A Nanobody Against a DUF3168 Domain Protein

An alanine, flanked in its helix by an arginine and a glycine, lies at the center of the site considered here. It belongs to the target, a DUF3168 domain-containing protein from Pseudomonadota, and the binder is a 117-residue nanobody. Every complex described is a computed model, and every outcome is a prediction drawn from those models.

Target sequence: MSAERSFHAALLAGLRAGLGAQVNAIVQGPSATAAAPYVELGELLAGDWSTKDAAGRELRSLVLIRDGSDVPDRAQALGDAAEAALSSLGPALGDWRLVSLVLIRRRLVRERPGWLVLLEHRARLLAG

Starting nanobody: QVQLQESGGGLVQPGGSLRLSCAASGSTFSDNIMGWYRQAPGKQRELVAAIFPNGNTHYADSVKGRFTISRDNAKNTVYLQMNSLKPEDTAVYYCTAISIATGKEYWGQGTQVTVSS

This is the structural model for those sequences.
Amino acid sequence: MSAERSFHAALLAGLRAGLGAQVNAIVQGPSATAAAPYVELGELLAGDWSTKDAAGRELRSLVLIRDGSDVPDRAQALGDAAEAALSSLGPALGDWRLVSLVLIRRRLVRERPGWLVLLEHRARLLAG
Amino acid sequence: QVQLQESGGGLVQPGGSLRLSCAASGSTFSDNIMGWYRQAPGKQRELVAAIFPNGNTHYADSVKGRFTISRDNAKNTVYLQMNSLKPEDTAVYYCTAISIATGKEYWGQGTQVTVSS
């Protein structure tokens, strides 16, 4: 399985375990039917990160958390849960080893109605 | 593949306690996210608790402070200690394992917990 597929599976597993009790859905890409609160997996970007000794990939992921409340408290709590769940992933991801998973940016965005939390992570994976 | 077998369910009075156990067979137990779901009559399954390989735990708001999930990797077993039980906790409780490597979910057959006076 490719690094991209392995990491995508790990994202889903972690988000289900960490937030599944608190959200109505975890969807891959935009959904016209998901009811807030829900989590959306956004873009996954991939680049080479190979070393002399191993194939490697650097991945950028975007996780979107939408809540419908007029105050941001639940969206922020869900963001905290998502960060905690993702930080607990690894190190083994199938044929790949998760070397690092780093939060690059977290944003809180006012939507009408509700709130959006965006989490952008950078993952570095090596084969073996 | 992972096979899961729950035990420890039963009838208990409100305010009582139960400890559920789930024995797992198959390779890589220590690399799976282990968890408990429950399903009450007429309701959808809901996540109760999860424990990650590194020991981090997550709980549904309705059970925080009352339920504790733990794992014993040497025995390939996950536990759910349920204290201060309420009638609302009545459900079939399912042990789950989620492979971080593949995202594949494995489910036990369930154990009934009934909280009634």

Numbering is sequential along each chain, with no antibody scheme applied. The central alanine is target Ala17, and at the outset binder Ile33, Leu47, Ala50 and Phe52 gather around it. Each step mutates the best design so far, called the parent.

The first step is His58→Tyr in CDR2, where the histidine rests against target Gly18 and Ala85. The predicted interaction is essentially unaffected, and the parent stays. Tyrosine keeps both contacts and adds hydrogen bonds to the backbone of target Ala84 and Ala85. These may merely repay the cost of taking polar groups out of water.

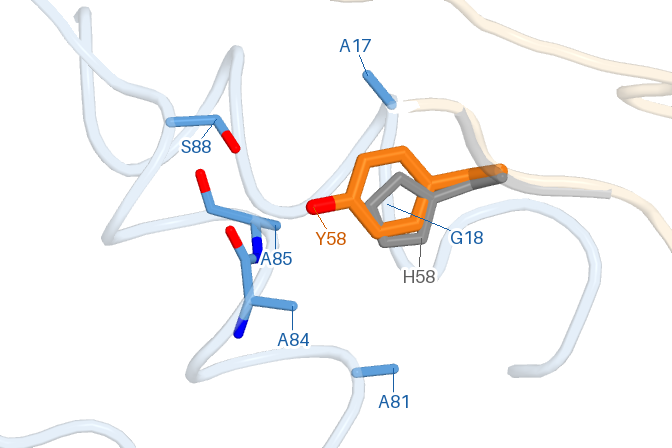
His58→Tyr near target Gly18, Ala84 and Ala85, with the old side chain in gray, the new one in orange and target residues in blue. Dashes in these pictures mark polar contacts in a single prediction; the text goes by what most predictions agree on, which may be fewer bonds.

Next, Thr57→Pro replaces a CDR2 residue that has no steady contact with the target. No net effect on binding is predicted, and the mutation is set aside. Proline restricts the backbone, but this variant yields no reliable pose, so its structural effect cannot be judged.

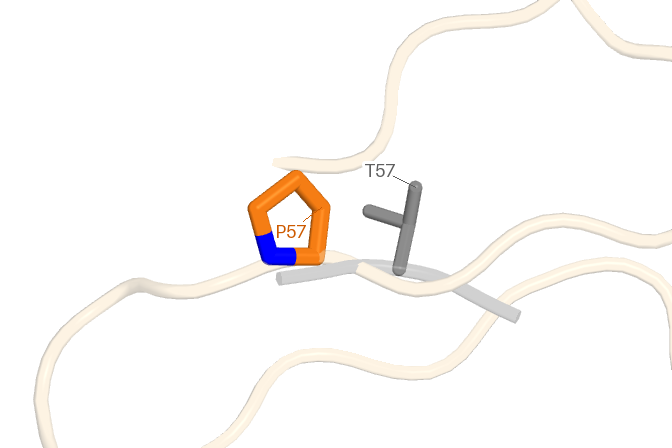
Thr57→Pro, with no target residue close enough to be drawn.

Phe52→Tyr adds a hydroxyl to a CDR2 ring that lies across target Gly14, Ala17, Ala85 and Ser88. The variant is predicted to be a poorer binder than the parent and is dropped. Its placement is uncertain, but the small target residues form a largely nonpolar bed, where a hydroxyl may find neither room nor a partner.

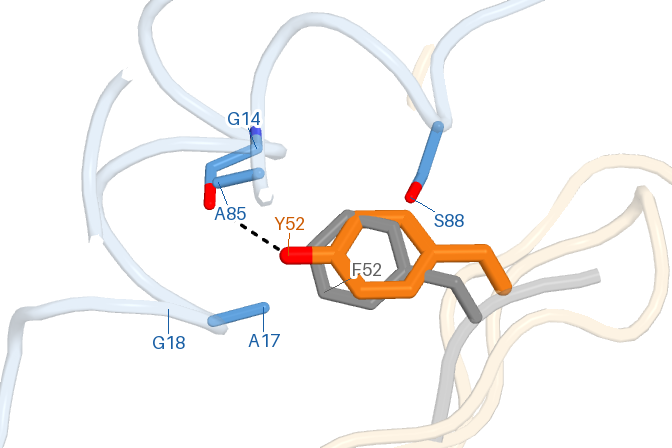
Phe52→Tyr near target Gly14, Ala17, Ala85 and Ser88.

The following step combines Ser30→Leu, Asn56→Ile and His58→Asn. Ser30, in CDR1, has no lasting target contact; Asn56 hydrogen-bonds to target Ser88, and His58 lies against target Gly18 and Ala85. Predicted binding rises sharply, and this variant becomes the parent.

The nanobody shifts its pose. Asn58 hydrogen-bonds to target Gln22 and to the backbone of target Ala17 and Gly18, Ile56 meets target Ala84, and Leu30 remains uninvolved. Binder Phe52 now reaches target Gly18, and binder Ala101 touches target Ala92 and forms a backbone hydrogen bond with target Gly94, although binder Ile100 leaves target Ala10. A short amide plausibly suits the exposed carbonyls at a helix end, but the gain cannot be assigned to any one mutation.

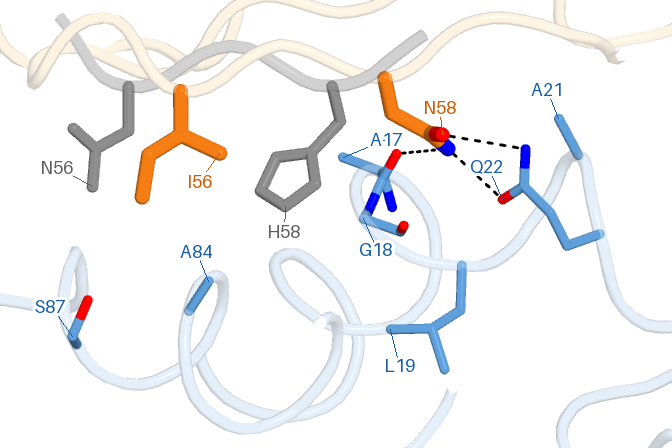
His58→Asn and Asn56→Ile near target Ala17, Gly18, Gln22 and Ala84.

Thr28→Asp in CDR1 is then paired with Thr57→Pro. Neither threonine touches the target consistently. The computed effect is favorable, and both mutations are carried forward. The new residues also make no steady contact, but binder Asn54 gains a hydrogen bond to target Ser88 and binder Ile100 returns to target Ala10. Binder Leu47, Ile56 and Ala101 lose target Ala17, Ala84 and Ala92, respectively. The benefit appears indirect: since proline alone was neutral earlier, it may depend on the aspartate or on the remodeled CDR2.

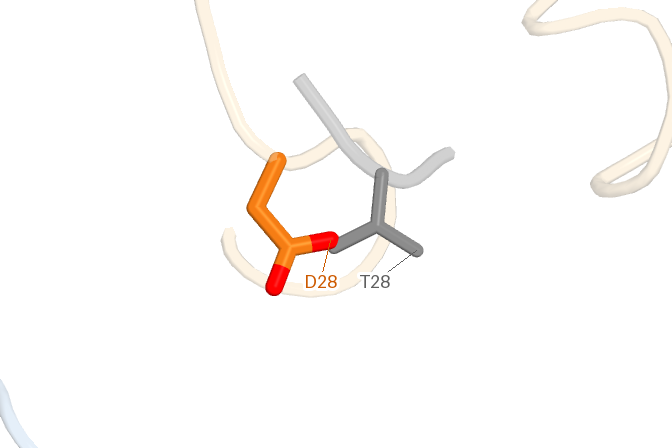
Thr28→Asp, with no target residue within drawing range.

Ala50→Ile and Ala101→Leu enlarge a CDR2 residue that sits on target Ala17 and a CDR3 residue that sits on target Leu93. The modeled interaction suffers greatly, so the parent is retained. Ile50 still meets target Ala17, but Leu101 only grazes target Met1, Ala9 and Gly94. The pose shifts toward new contacts with target Ser88 and Arg16, while binder Leu47 loses target Gly20 and Ala21 and binder Phe52 loses target Gly14. Either larger side chain could be wedging the surfaces apart.

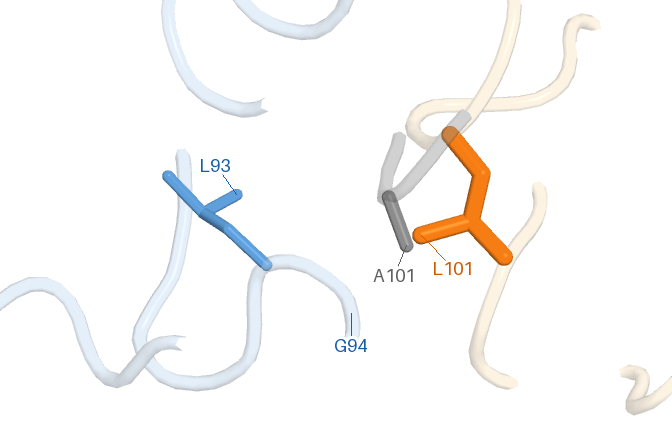
Ala101→Leu near target Leu93 and Gly94.

Gly103→Ala adds a methyl group in CDR3, where the glycine just brushes target Ala9. The predicted result is enhanced binding, and the variant takes over as parent. Ala103 settles against target Ala9 and Leu12, and binder Ile100 gains a backbone-to-backbone hydrogen bond with target Ala10. The methyl probably fills a small nonpolar gap, and replacing glycine may also steady the loop.

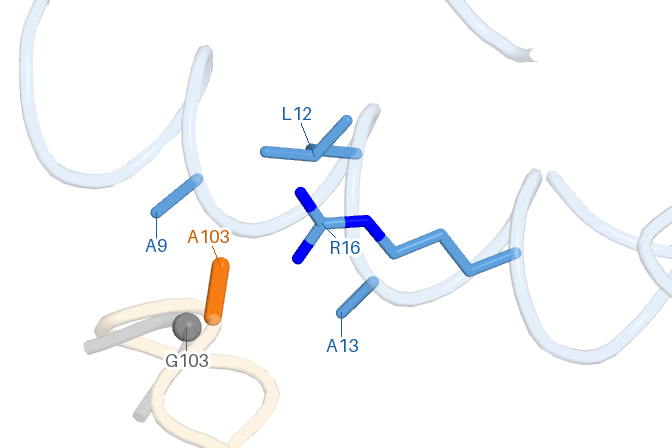
Gly103→Ala near target Ala9, Leu12, Ala13 and Arg16.

Phe52→Trp, Asn58→Arg and Ile100→Val are made together. Phe52 covers the patch around target Gly14, Ala17 and Gly18, Asn58 bonds to the helix end and target Gln22, and Ile100 holds target Ala10. This is predicted to be a much poorer binder than the parent, and it is discarded. Trp52 loses both target glycines, Arg58 only skims target Ala84, and Val100 keeps its packing without the backbone bond. Binder Ala50 and Asn54 also give up target Ala17 and the bond to target Ser88, respectively. Excess bulk in CDR2 is a plausible cause, though the mutations cannot be separated.

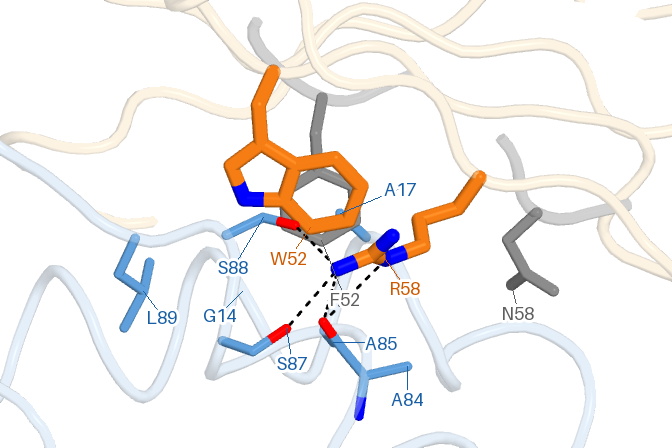
Phe52→Trp and Asn58→Arg near target Gly14, Ala17, Ala84, Ala85 and Ser88.

Ile33→Ser changes a CDR1 side chain that spans target Ala13 and Ala17. Predicted binding falls steeply, and the isoleucine stays. No dependable pose emerges. The two alanines present their methyl groups on successive helical turns, and serine is probably too short and polar to cover them.

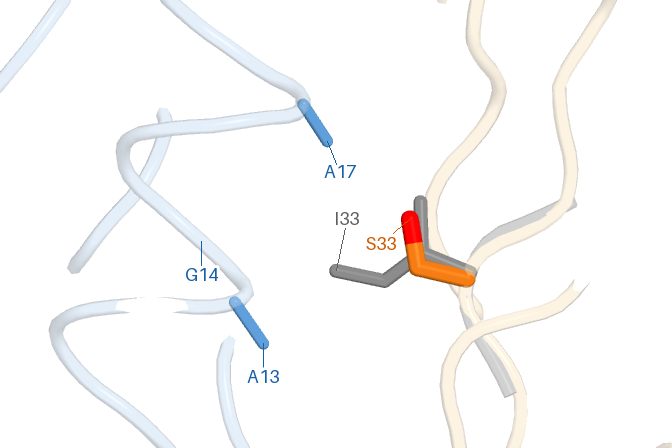
Ile33→Ser, laid onto the parent's pose, near target Ala13, Gly14 and Ala17.

Another step joins Asn58→Asp, Ala101→Met and Thr102→Ser. Asn58 supplies the hydrogen bonds at the helix end, Ala101 contacts target Leu93, and Thr102 lightly touches target Met1 and Ala9. The computed effect is strongly detrimental, and none is kept. Without a trustworthy pose, explanations are tentative: aspartate cannot donate hydrogen bonds to backbone carbonyls as asparagine can, and methionine may be too large for position 101.

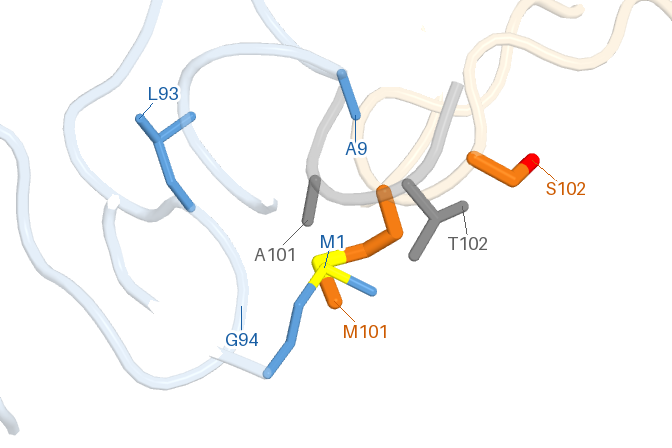
Ala101→Met and Thr102→Ser near target Met1, Ala9, Leu93 and Gly94.

Phe52→Val and Asn54→His alter the central aromatic ring and a nearby CDR2 residue that packs against and hydrogen-bonds to target Ser88. The predicted interaction suffers badly, leaving the parent in place. The variant cannot be positioned with confidence. Valine presumably cannot bridge the target's helices as the ring does, and histidine may not reproduce the asparagine's bond; either could account for the loss.

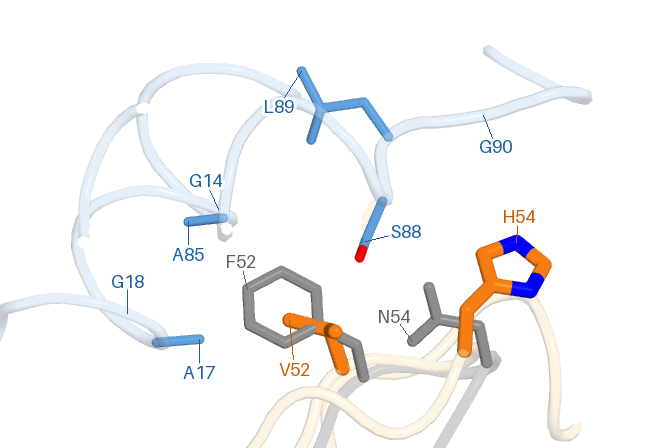
Phe52→Val and Asn54→His near target Gly14, Ala17, Ala85 and Ser88.

Phe52→Asp, made alone, replaces the ring that contacts target Gly14, Ala17, Gly18, Ala85 and Ser88. A severe impairment is predicted, and the mutation is rejected. Again the pose is unresolved. Aspartate would remove the broad nonpolar face and place a charge among residues that cannot neutralize it. Together with the other substitutions here, this suggests that size, shape and hydrophobicity all matter.

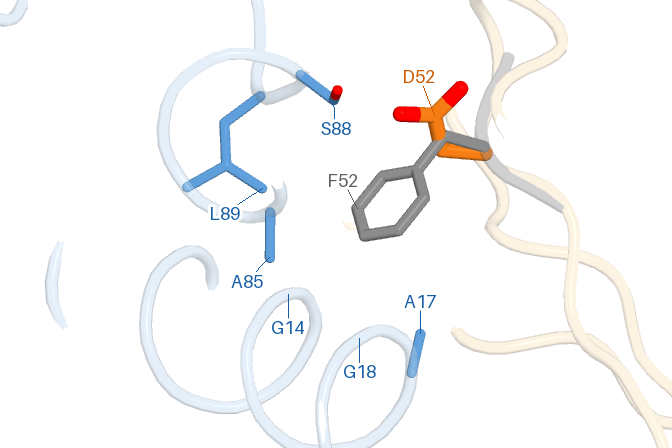
Phe52→Asp, superimposed on the parent's pose, near target Gly14, Ala17, Gly18, Ala85 and Ser88.

Ile33→Val, Tyr59→Phe and Ile100→Thr each trim a side chain. Ile33 lies on target Ala13 and Ala17, the backbone of Tyr59 in CDR2 hydrogen-bonds to target Gln22, and Ile100 grips target Ala10. The variant is expected to bind far more poorly than the parent and goes no further. Val33 reaches only target Ala17, Phe59 makes no steady contact, and Thr100 touches the helix only loosely. Binder Asn54 and Asn58 lose their bonds to target Ser88 and Gln22, and binder Phe52 leaves target Gly18. Several small subtractions seem to loosen the whole interface.

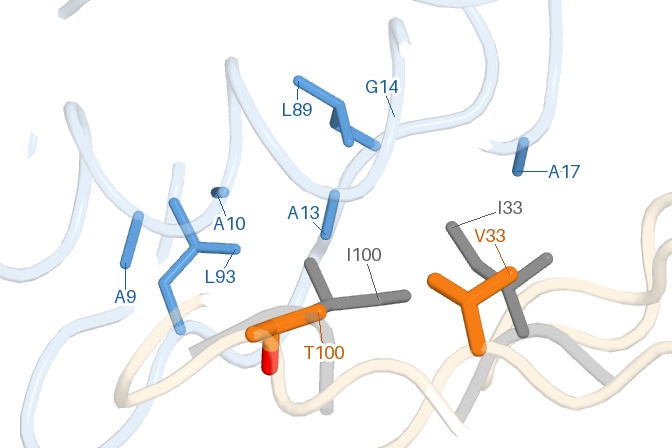
Ile100→Thr and Ile33→Val near target Ala9, Ala10, Ala13 and Ala17.

Pro57→Ala changes a residue with no persistent target contact. Predicted binding drops sharply, so the proline remains. Ala57 makes no steady contact either. Binder Ala101 picks up a backbone bond to target Gly94, but binder Ile33 loses target Ala13 and binder Ile100 loses its hold on target Ala10. Local contacts do not explain this. Proline may maintain a CDR2 shape that matters in this parent, although it offered no advantage in the starting design.

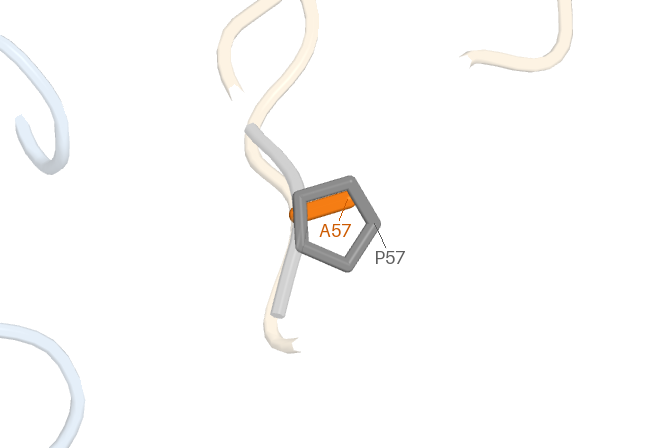
Pro57→Ala, with no target residue near enough to appear.

Ala50→Leu, Ser99→His and Ala103→Gly are introduced together. Ala50 sits on target Ala17, while in CDR3 Ser99 grazes target Ala13 and Ala103 contacts target Ala9 and Leu12. The modeled effect is highly detrimental, and the parent stands. Leu50 keeps its contact, His99 has no steady partner, and Gly103 only brushes target Ala9. Binder Leu47 loses target Gly20, and binder Ile98 loses target Ala13. Removing the useful methyl at position 103 probably contributes, and crowding at position 50 may add to the loss.

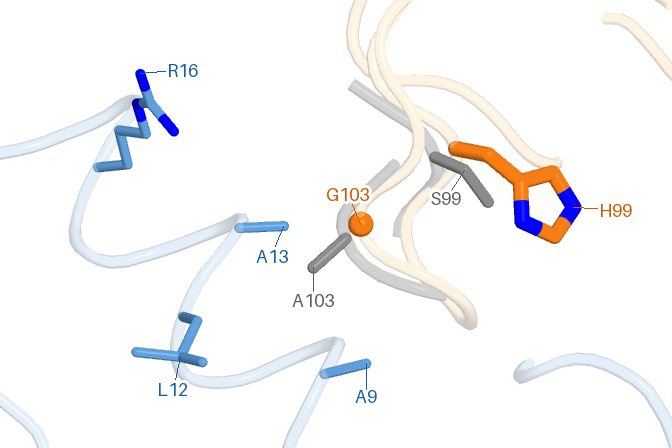
Ala103→Gly and Ser99→His near target Ala9, Leu12, Ala13 and Arg16.

The best design overall carries Thr28→Asp, Ser30→Leu, Asn56→Ile, Thr57→Pro, His58→Asn and Gly103→Ala. Its interface is modeled with confidence, and it is predicted to bind far better than the starting nanobody.

Final nanobody: QVQLQESGGGLVQPGGSLRLSCAASGSDFLDNIMGWYRQAPGKQRELVAAIFPNGIPNYADSVKGRFTISRDNAKNTVYLQMNSLKPEDTAVYYCTAISIATAKEYWGQGTQVTVSS

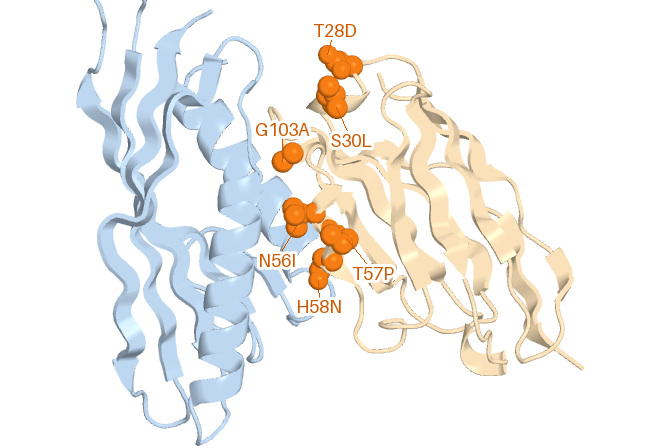
The final complex, with the target in pale blue, the binder in pale orange and side chains that differ from the start as orange spheres.

For this alanine- and glycine-rich target, the predictions favor closely fitted nonpolar side chains. Binder position 52 calls for phenylalanine between the target's helices, and position 33 for isoleucine over target Ala13 and Ala17. Binder Ile98 and Ile100 extend the packing along the helix, and Leu47 covers target Gly20 and Ala21. Alanine is preferred to glycine at binder position 103, and it also appears to suit positions 50 and 101, although larger residues there were tried only in combination.

Around this core, the models favor short, neutral amides: binder Asn58 at the helix end and target Gln22, and binder Asn54 at target Ser88. Binder Glu105 adds a salt bridge to target Arg16, though its value is untested, and binder Pro57 is worth keeping in this setting. The predictions argue against polar or charged groups at binder positions 33 and 52 and, less firmly, against charge at 58, shorter side chains at 100 and added bulk where the surfaces already meet.